The target was a bacterial protein annotated as a dimethylmenaquinone methyltransferase, or possibly one domain of it. Its sequence: MTPITERKAQLETRLAQLQDRLSQIEAELDSHEAKDWEEAATEREGDEVLEGMGLSGLQEIRMIEAALQRIAQGEYGFCAKCGAQIAEQRLDVLPFTPFCHSCAQ

The site lay on helices and loops near the target's C-terminus, where a 64-residue, three-helix minibinder was modelled. The starting binder: GPPHFDLTPREKELFAPAMLMADRLEGKGISLEKALAIVREVFRRKGYSEKDFEKFAAVYRAAQ

The two are predicted to dock like this:
């Protein structure tokens, strides 16, 4: 069974990595005038920047932040829908998940 | 209790999207075994090894 302190450290490390990547993308976007930003967004490099800021990246940040909040509240590891304990094997792969297998479907 | 798996960082990165895919397939009413068969084909197409898939499948079954 993975200790909660290890889960917290893993989540914090991943969050920092995602936030650093997002900050680099935002600095790149801020370095362009609005007109240049529109042109960059229509080019392949602009597409790559938008993909880096994509909904999956921002979504994962929000899920990690919520998981850290559940750790702080003593609620981590229990399904937010049904209250069942989330399998350790599931948390090993998806440490940010608020749901057990049945509720995640 | 349930088996413990020592997952490498590479395996965690690989298994996360696979687990989310399997969850989604089961959510559509596809059986566990059929969902795993679909994930196996995805692993094969992306060039991941059969050993990678077998470990994922073992983890997914244990994560019920």
């Amino acid at each position: 069974m993975t200790p909660i302190t290890e889960r917290k450290a893993q989540l914090e490390t991943r969050l920092a990595q995602l936030q650093d990547r997002l900050s680099q993308i935002e600095a790149e976007l801020d370095s362009h005038e609005a007109k240049d930003w529109e042109e960059a967004a229509t080019e392949r490099e602009g597409d790559e920047v938008l993909e880096g800021m994509g909904l999956s990246g921002l979504q994962e940040i929000r899920m990690i932040e919520a998981a850290l909040q559940r750790i702080a509240q003593g609620e981590y590891g229990f399904c937010a829908k049904c209250g069942a304990q989330i399998a350790e094997q599931r948390l090993d792969v998806l440490p940010f998940t608020p749901f057990c297998h049945s509720c995640a479907q | 209790g349930p088996p413990h798996f020592d997952l490498t960082p590479r395996e965690k990165e690989l298994f996360a999207p696979a687990m989310l895919m399997a969850d989604r397939l089961e959510g559509k009413g596809i059986s566990l075994e059929k969902a795993l068969a679909i994930v196996r084909e995805v692993f094969r197409r992306k060039g991941y090894s059969e050993k990678d898939f077998e470990k994922f499948a073992a983890v997914y079954r244990a994560a019920q």

Binder helix 1 laid F15, M19 and L20 over a hydrophobic patch formed by target V93 and L94, while binder D23 made a salt bridge to target R90. The binder's N-terminal loop and helix 3 met target Q89, and binder E26, Y60 and Q64 hydrogen-bonded to target H101.

Every structure and binding effect described here was computed, not measured. Each mutant was made from, and compared with, the best design up to that point, called the parent sequence.

A16Y was a far poorer predicted binder. The helix 1 alanine had only grazed target V93 and L94, and with tyrosine there the binder could not be placed reliably. The ring probably needed more room than this spot offered.

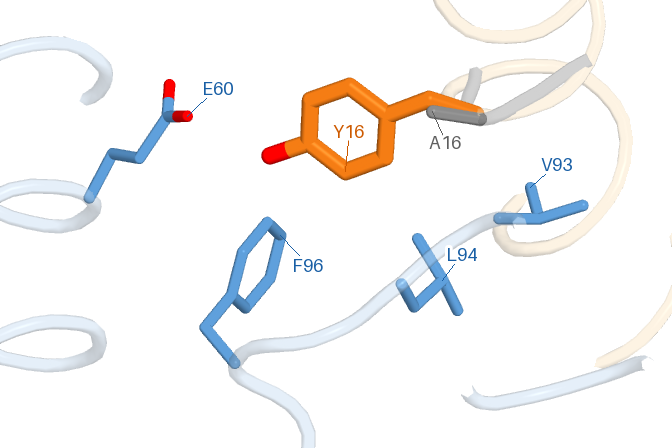
A16Y overlaid on the parent's pose, with the old side chain in gray, the new one in orange, and target E60, V93, L94 and F96 in blue. In every panel, a dashed line is a polar contact in that particular model; the discussion ignores those that don't recur across predictions.

L20K/G27A also gave a much poorer predicted binder, with no dependable pose. In helix 1, L20 had rested against target L94, and G27 had skimmed target Q105. Putting a charge on a hydrophobic contact was the likelier problem, though the changes were not separated.

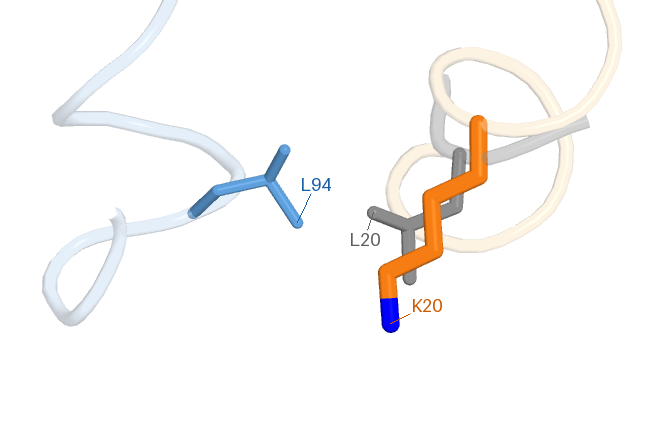
L20K beside target L94.

With D23P/A62P, the design became a far poorer predicted binder. Binder D23 had paired with target R90 and binder A62 had leaned on target Q89, but the mutant found no convincing fit. Proline cannot make a salt bridge and tends to disrupt helices, so either change could have been responsible.

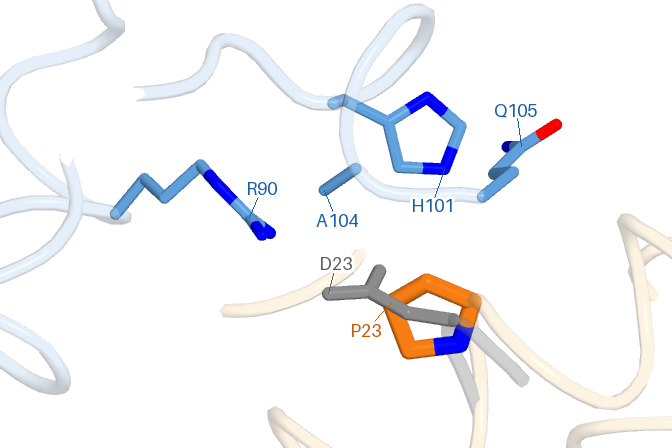
D23P overlaid on the parent's pose, near target R90, H101, A104 and Q105.

Q64L left predicted binding about the same. The binder's last residue still lay against target H101 but lost its hydrogen bond, and binder Y60 stopped packing there. That hydrogen bond seemed dispensable, and the change was not kept.

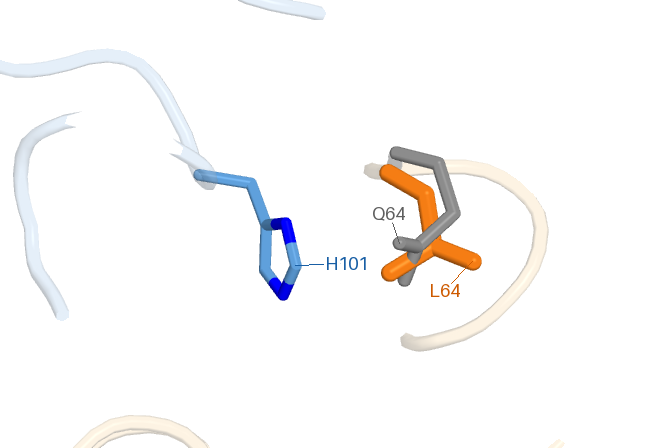
Q64L next to target H101.

G27A/Y60F was a poorer predicted binder. Removing the hydroxyl from Y60 in helix 3 ended its hydrogen bond to target H101, although the ring stayed in contact. Binder A27 now pressed on target Q105, while binder E26 ceased to. Either rearrangement might have carried the cost.

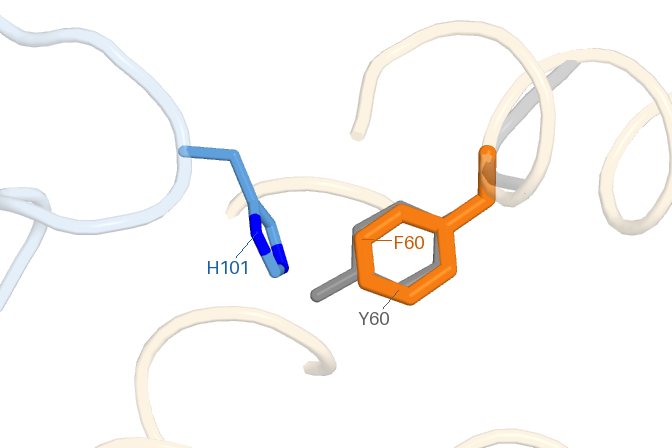
Y60F at target H101, with the old binder overlaid on the new pose.

P2K/P3S/K12R likewise produced a poorer predicted binder. In the N-terminal loop, position 2 lost its faint contact with target Q89, and position 3 lost its backbone hydrogen bond to that residue. Binder R12, like the lysine before it, only brushed target Q10 and D92. The rigid prolines may have been holding the loop in a useful shape.

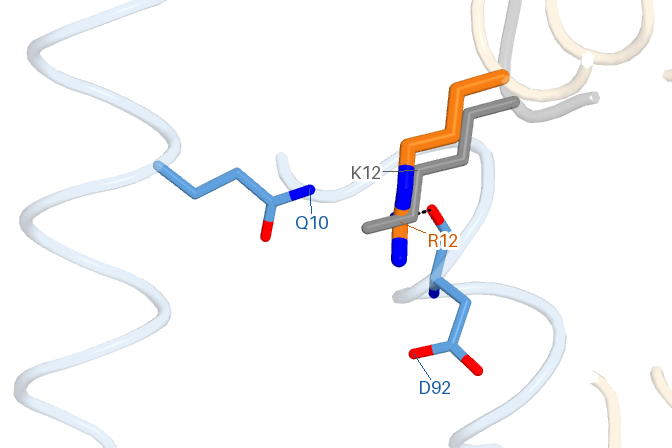
K12R near target Q10 and D92.

E26M/R45K was neither a better nor a poorer predicted binder. Methionine preserved the packing against target Q105, but the hydrogen bonds from binder positions 26 and 64 to target H101 disappeared, as did the packing of binder Y60. Position 45 in helix 2 had no lasting target contact either way. Again, the contacts around the histidine looked forgiving.

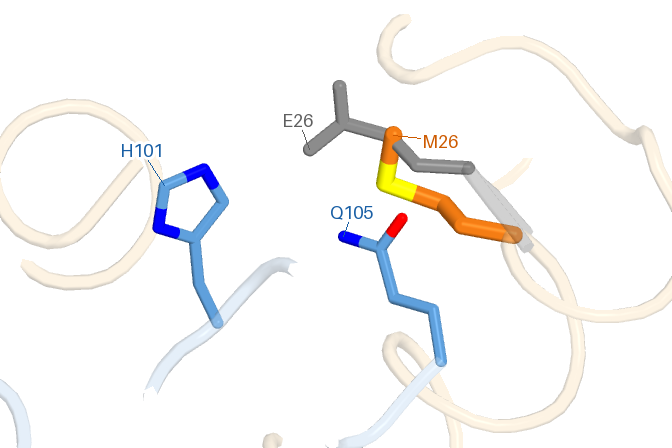
E26M with target H101 and Q105.

V42A was a better predicted binder and became the parent sequence. Neither valine nor alanine at this helix 2 position made steady contact with the target, so the contacts did not explain the gain. Alanine's greater preference for helices may have helped.

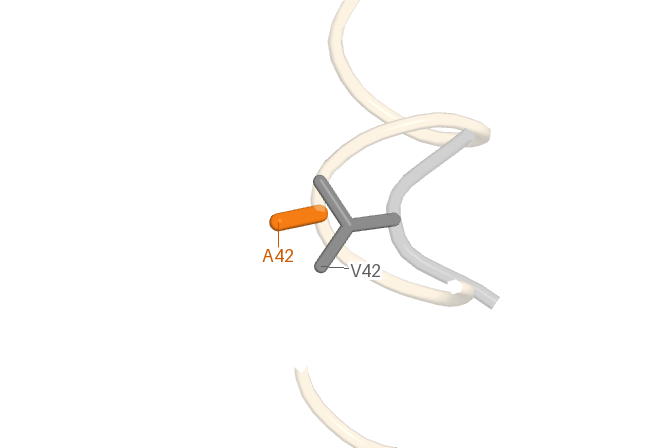
V42A, with no target residue close enough to draw.

D23Y made for a far poorer predicted binder. Tyrosine removed the negative charge facing target R90, and no reliable pose remained. This single change suggested that the salt bridge mattered, that the ring was too bulky, or both.

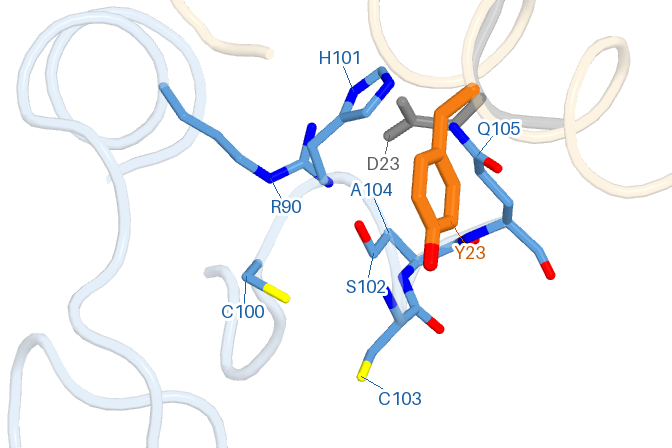
D23Y overlaid on the parent's pose, near target R90 and C100 through Q105.

R24N/Y60F yielded a better predicted binder, and both changes were carried forward. Position 24 in helix 1 had no steady target contact before or after, and both rings at position 60 sat against target H101. In this parent sequence Y60 already lacked its hydrogen bond, so the hydroxyl may have been cheaper to lose than in G27A/Y60F. The contacts showed no reason for the gain itself.

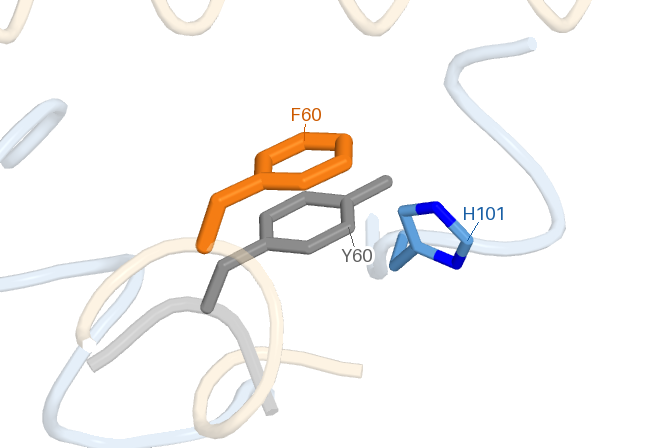
Y60F against target H101.

The A63Y mutant was a much poorer predicted binder. The helix 3 alanine had nestled against target Q89 and R90, whereas the tyrosine version could not be positioned with confidence. A space suited to a methyl group probably could not take an aromatic ring.

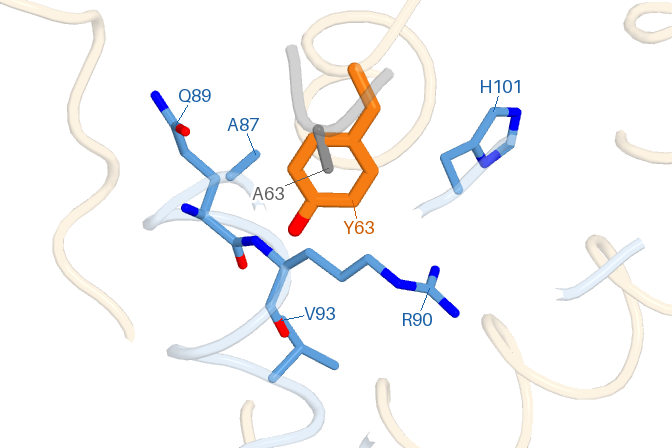
A63Y among target A87, Q89, R90, V93 and H101.

E26K/G27D/K46L came out as a far poorer predicted binder, without a trustworthy pose. Binder E26 had hydrogen-bonded to target H101 and Q105, with G27 close by, and K46 in helix 2 had touched target V49. Reversing a charge, adding an acid beside it and making position 46 hydrophobic all came together, so no single change could be blamed.

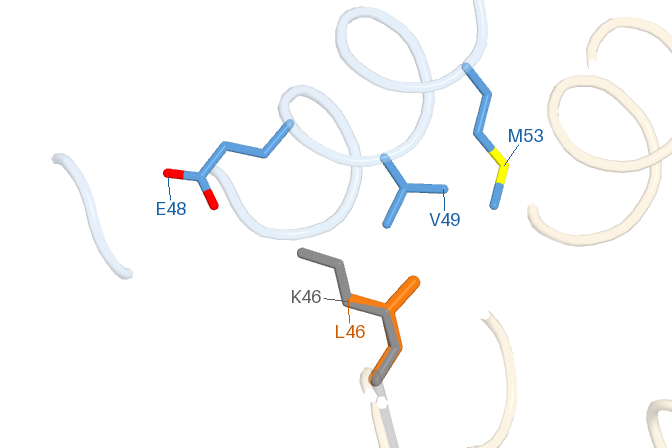
K46L overlaid on the parent's pose, near target E48, V49 and M53.

P3V/L20E/D23E was a poorer predicted binder. Binder V3 retained the backbone hydrogen bond to target Q89, and binder E23 kept the salt bridge to target R90 while also reaching H101. Binder E20 stayed on target L94 but lost the leucine's contact with target L55. A charge among these leucines was a plausible cause, consistent with L20K/G27A but not isolated.

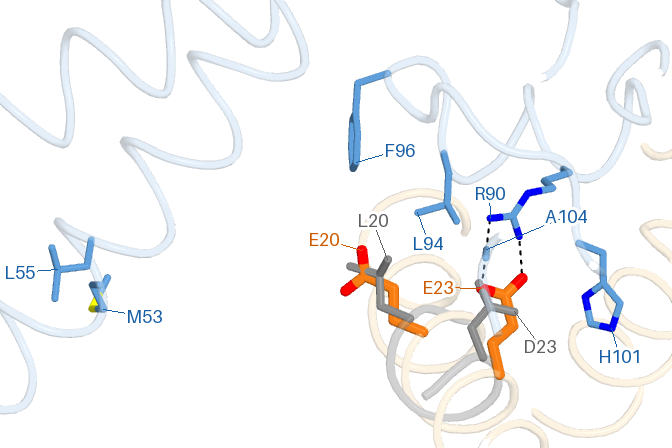
D23E and L20E, with target residues including L55, R90, L94 and H101.

P9E made no real difference to predicted binding and was not retained. Neither residue engaged the target from this spot at the start of helix 1. Elsewhere, binder L20 gained contact with target G54, and binder E13 lost a salt bridge to target R21.

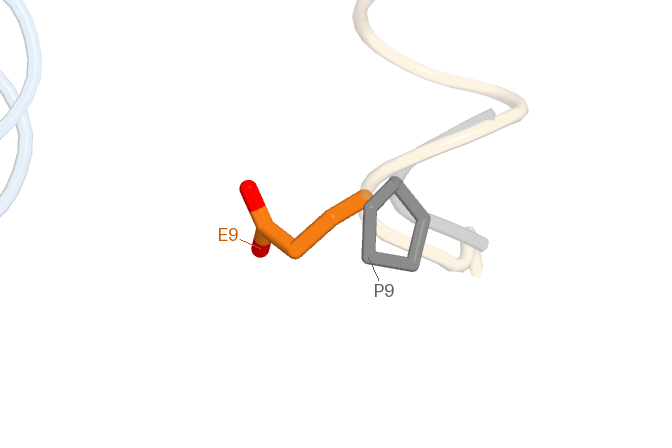
P9E, with no target residue within drawing range.

P17Q/V59I was about as good a predicted binder as the parent sequence, which stayed in place. Position 17 in helix 1 traded target L50 for V49, and binder A16 settled against target V93. In helix 3, isoleucine made the same glancing contact with target Q89 and V93 as valine had. The small shifts apparently balanced out.

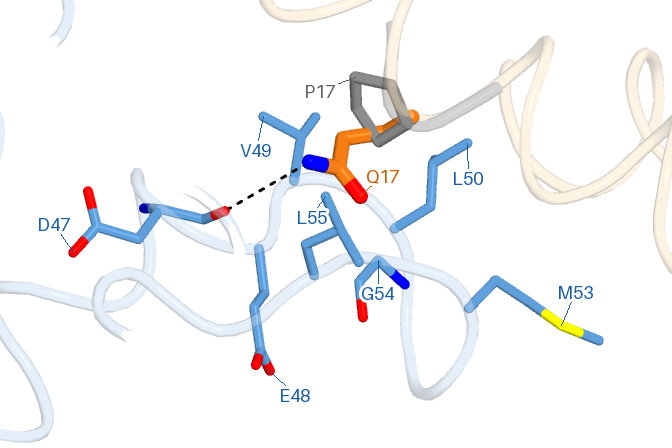
P17Q near target residues including E48, V49, L50 and M53.

P9E/K46N/F60Y gave a better predicted binder, which became the parent sequence. Binder E9 stayed clear of the target, the restored Y60 remained on target H101, and position 46 moved from target V49 to L50. Binder L14 now packed against target V49 and L50, and binder A42 against target M53, while binder E13 lost salt bridges to target R14 and R21. Fuller coverage of this hydrophobic target loop may have outweighed those losses. P9E had been neutral alone, but no change could be credited individually.

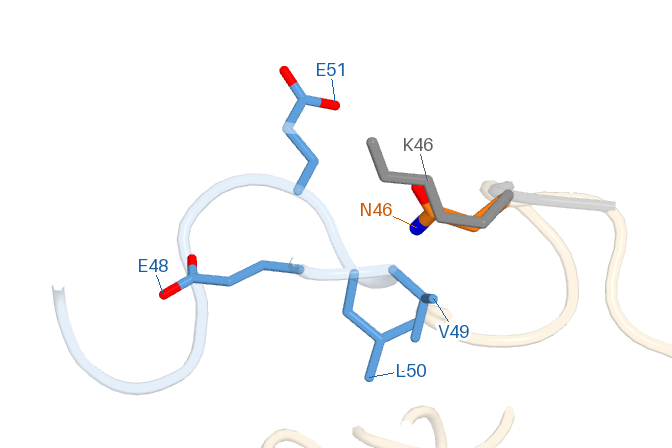
K46N beside target E48, V49, L50 and E51.

A16N was a far poorer predicted binder. Where alanine had lightly touched target V93 and L94, asparagine pushed against L94 and F96, and binder L14 and Y48 both lost hold of target V49. Together with A16Y, this suggested that larger side chains fit badly here, and a polar amide would also be ill suited to such oily neighbors.

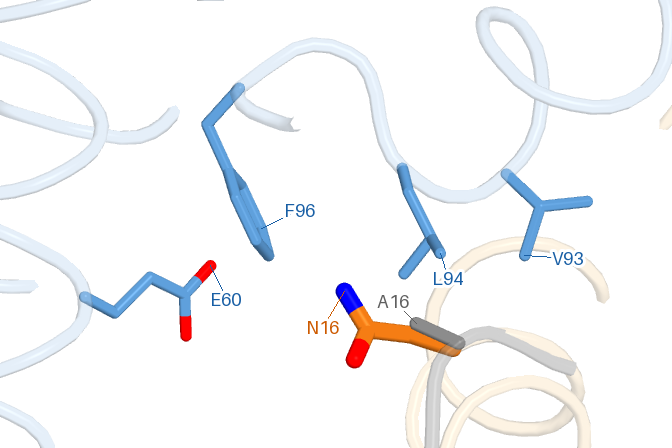
A16N with target E60, V93, L94 and F96.

P17Q alone left predicted binding essentially unchanged and was not adopted. Proline had lain against target L50 and M53, while glutamine met target E48 and hydrogen-bonded to the backbone of V49 and L50. Binder L14, L20 and A42 lost contact with target L50, L55 and M53, respectively. The new hydrogen bonds seemed merely to offset the lost packing.

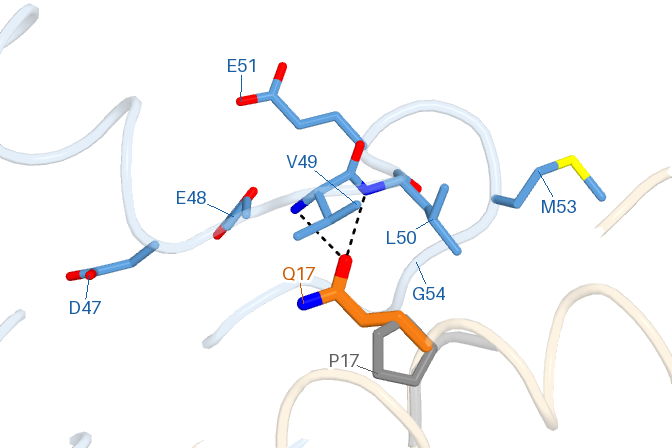
P17Q alongside target D47 through E51, M53 and G54.

L7F/K12R/A58K resulted in a much poorer predicted binder. In the N-terminal loop, F7 pressed on target D92 and V93, which leucine had only grazed. Binder R12 replaced lysine's light contacts with a hydrogen bond to the backbone of target D92, and position 58 in helix 3 still had no steady partner. Binder E13 regained its salt bridges to target R14 and R21. These added contacts did not explain the drop.

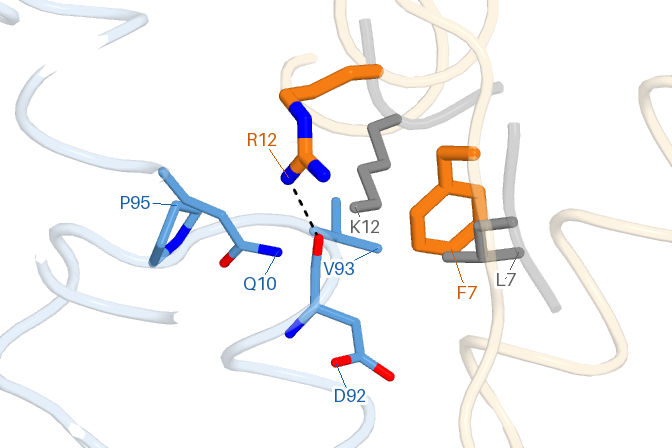
L7F and K12R near target Q10, D92, V93 and P95.

The best design overall was P9E/R24N/V42A/K46N, with position 60 back at its original tyrosine. It was a far better predicted binder than the start, with a confidently modelled interface. Its sequence: GPPHFDLTEREKELFAPAMLMADNLEGKGISLEKALAIVREAFRRNGYSEKDFEKFAAVYRAAQ

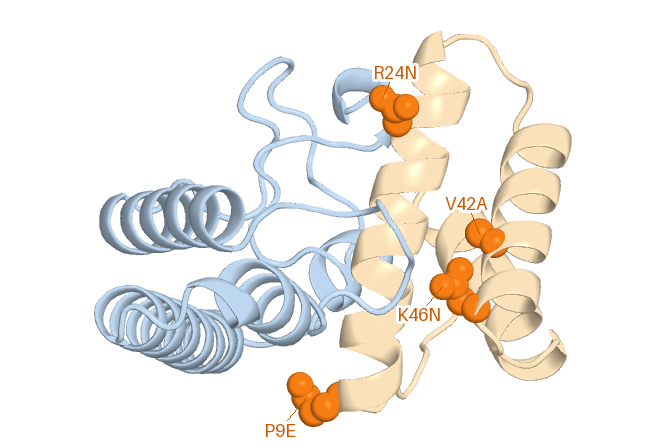
The final complex, with the target in pale blue, the binder in pale orange and side chains that differ from the start as orange spheres.

For this target, the predictions favored a binder that covered two hydrophobic areas. Binder F15, M19 and L20 lay over target V93 and L94, while binder L14, P17, M21, A42, F43, N46 and Y48 formed a mostly nonpolar surface for target V49, L50 and M53. Alongside these, they favored an acid at binder position 23 facing target R90, and small side chains at 16, 42 and 63. An aromatic ring at binder position 60 met target H101, and binder P3, F5, A62 and A63 gathered around target Q89. The hydrogen bonds from binder positions 26 and 64 to target H101 appeared optional, and position 17 tolerated glutamine.

The predictions disfavored tyrosine or asparagine at binder position 16 and tyrosine at 23 or 63. Less certainly, because the changes came in groups, they argued against a charge at 20 and new prolines at 23 or 62. Extra contacts did not guarantee a better predicted binder, and a change with no steady target contact, V42A, was enough to produce one.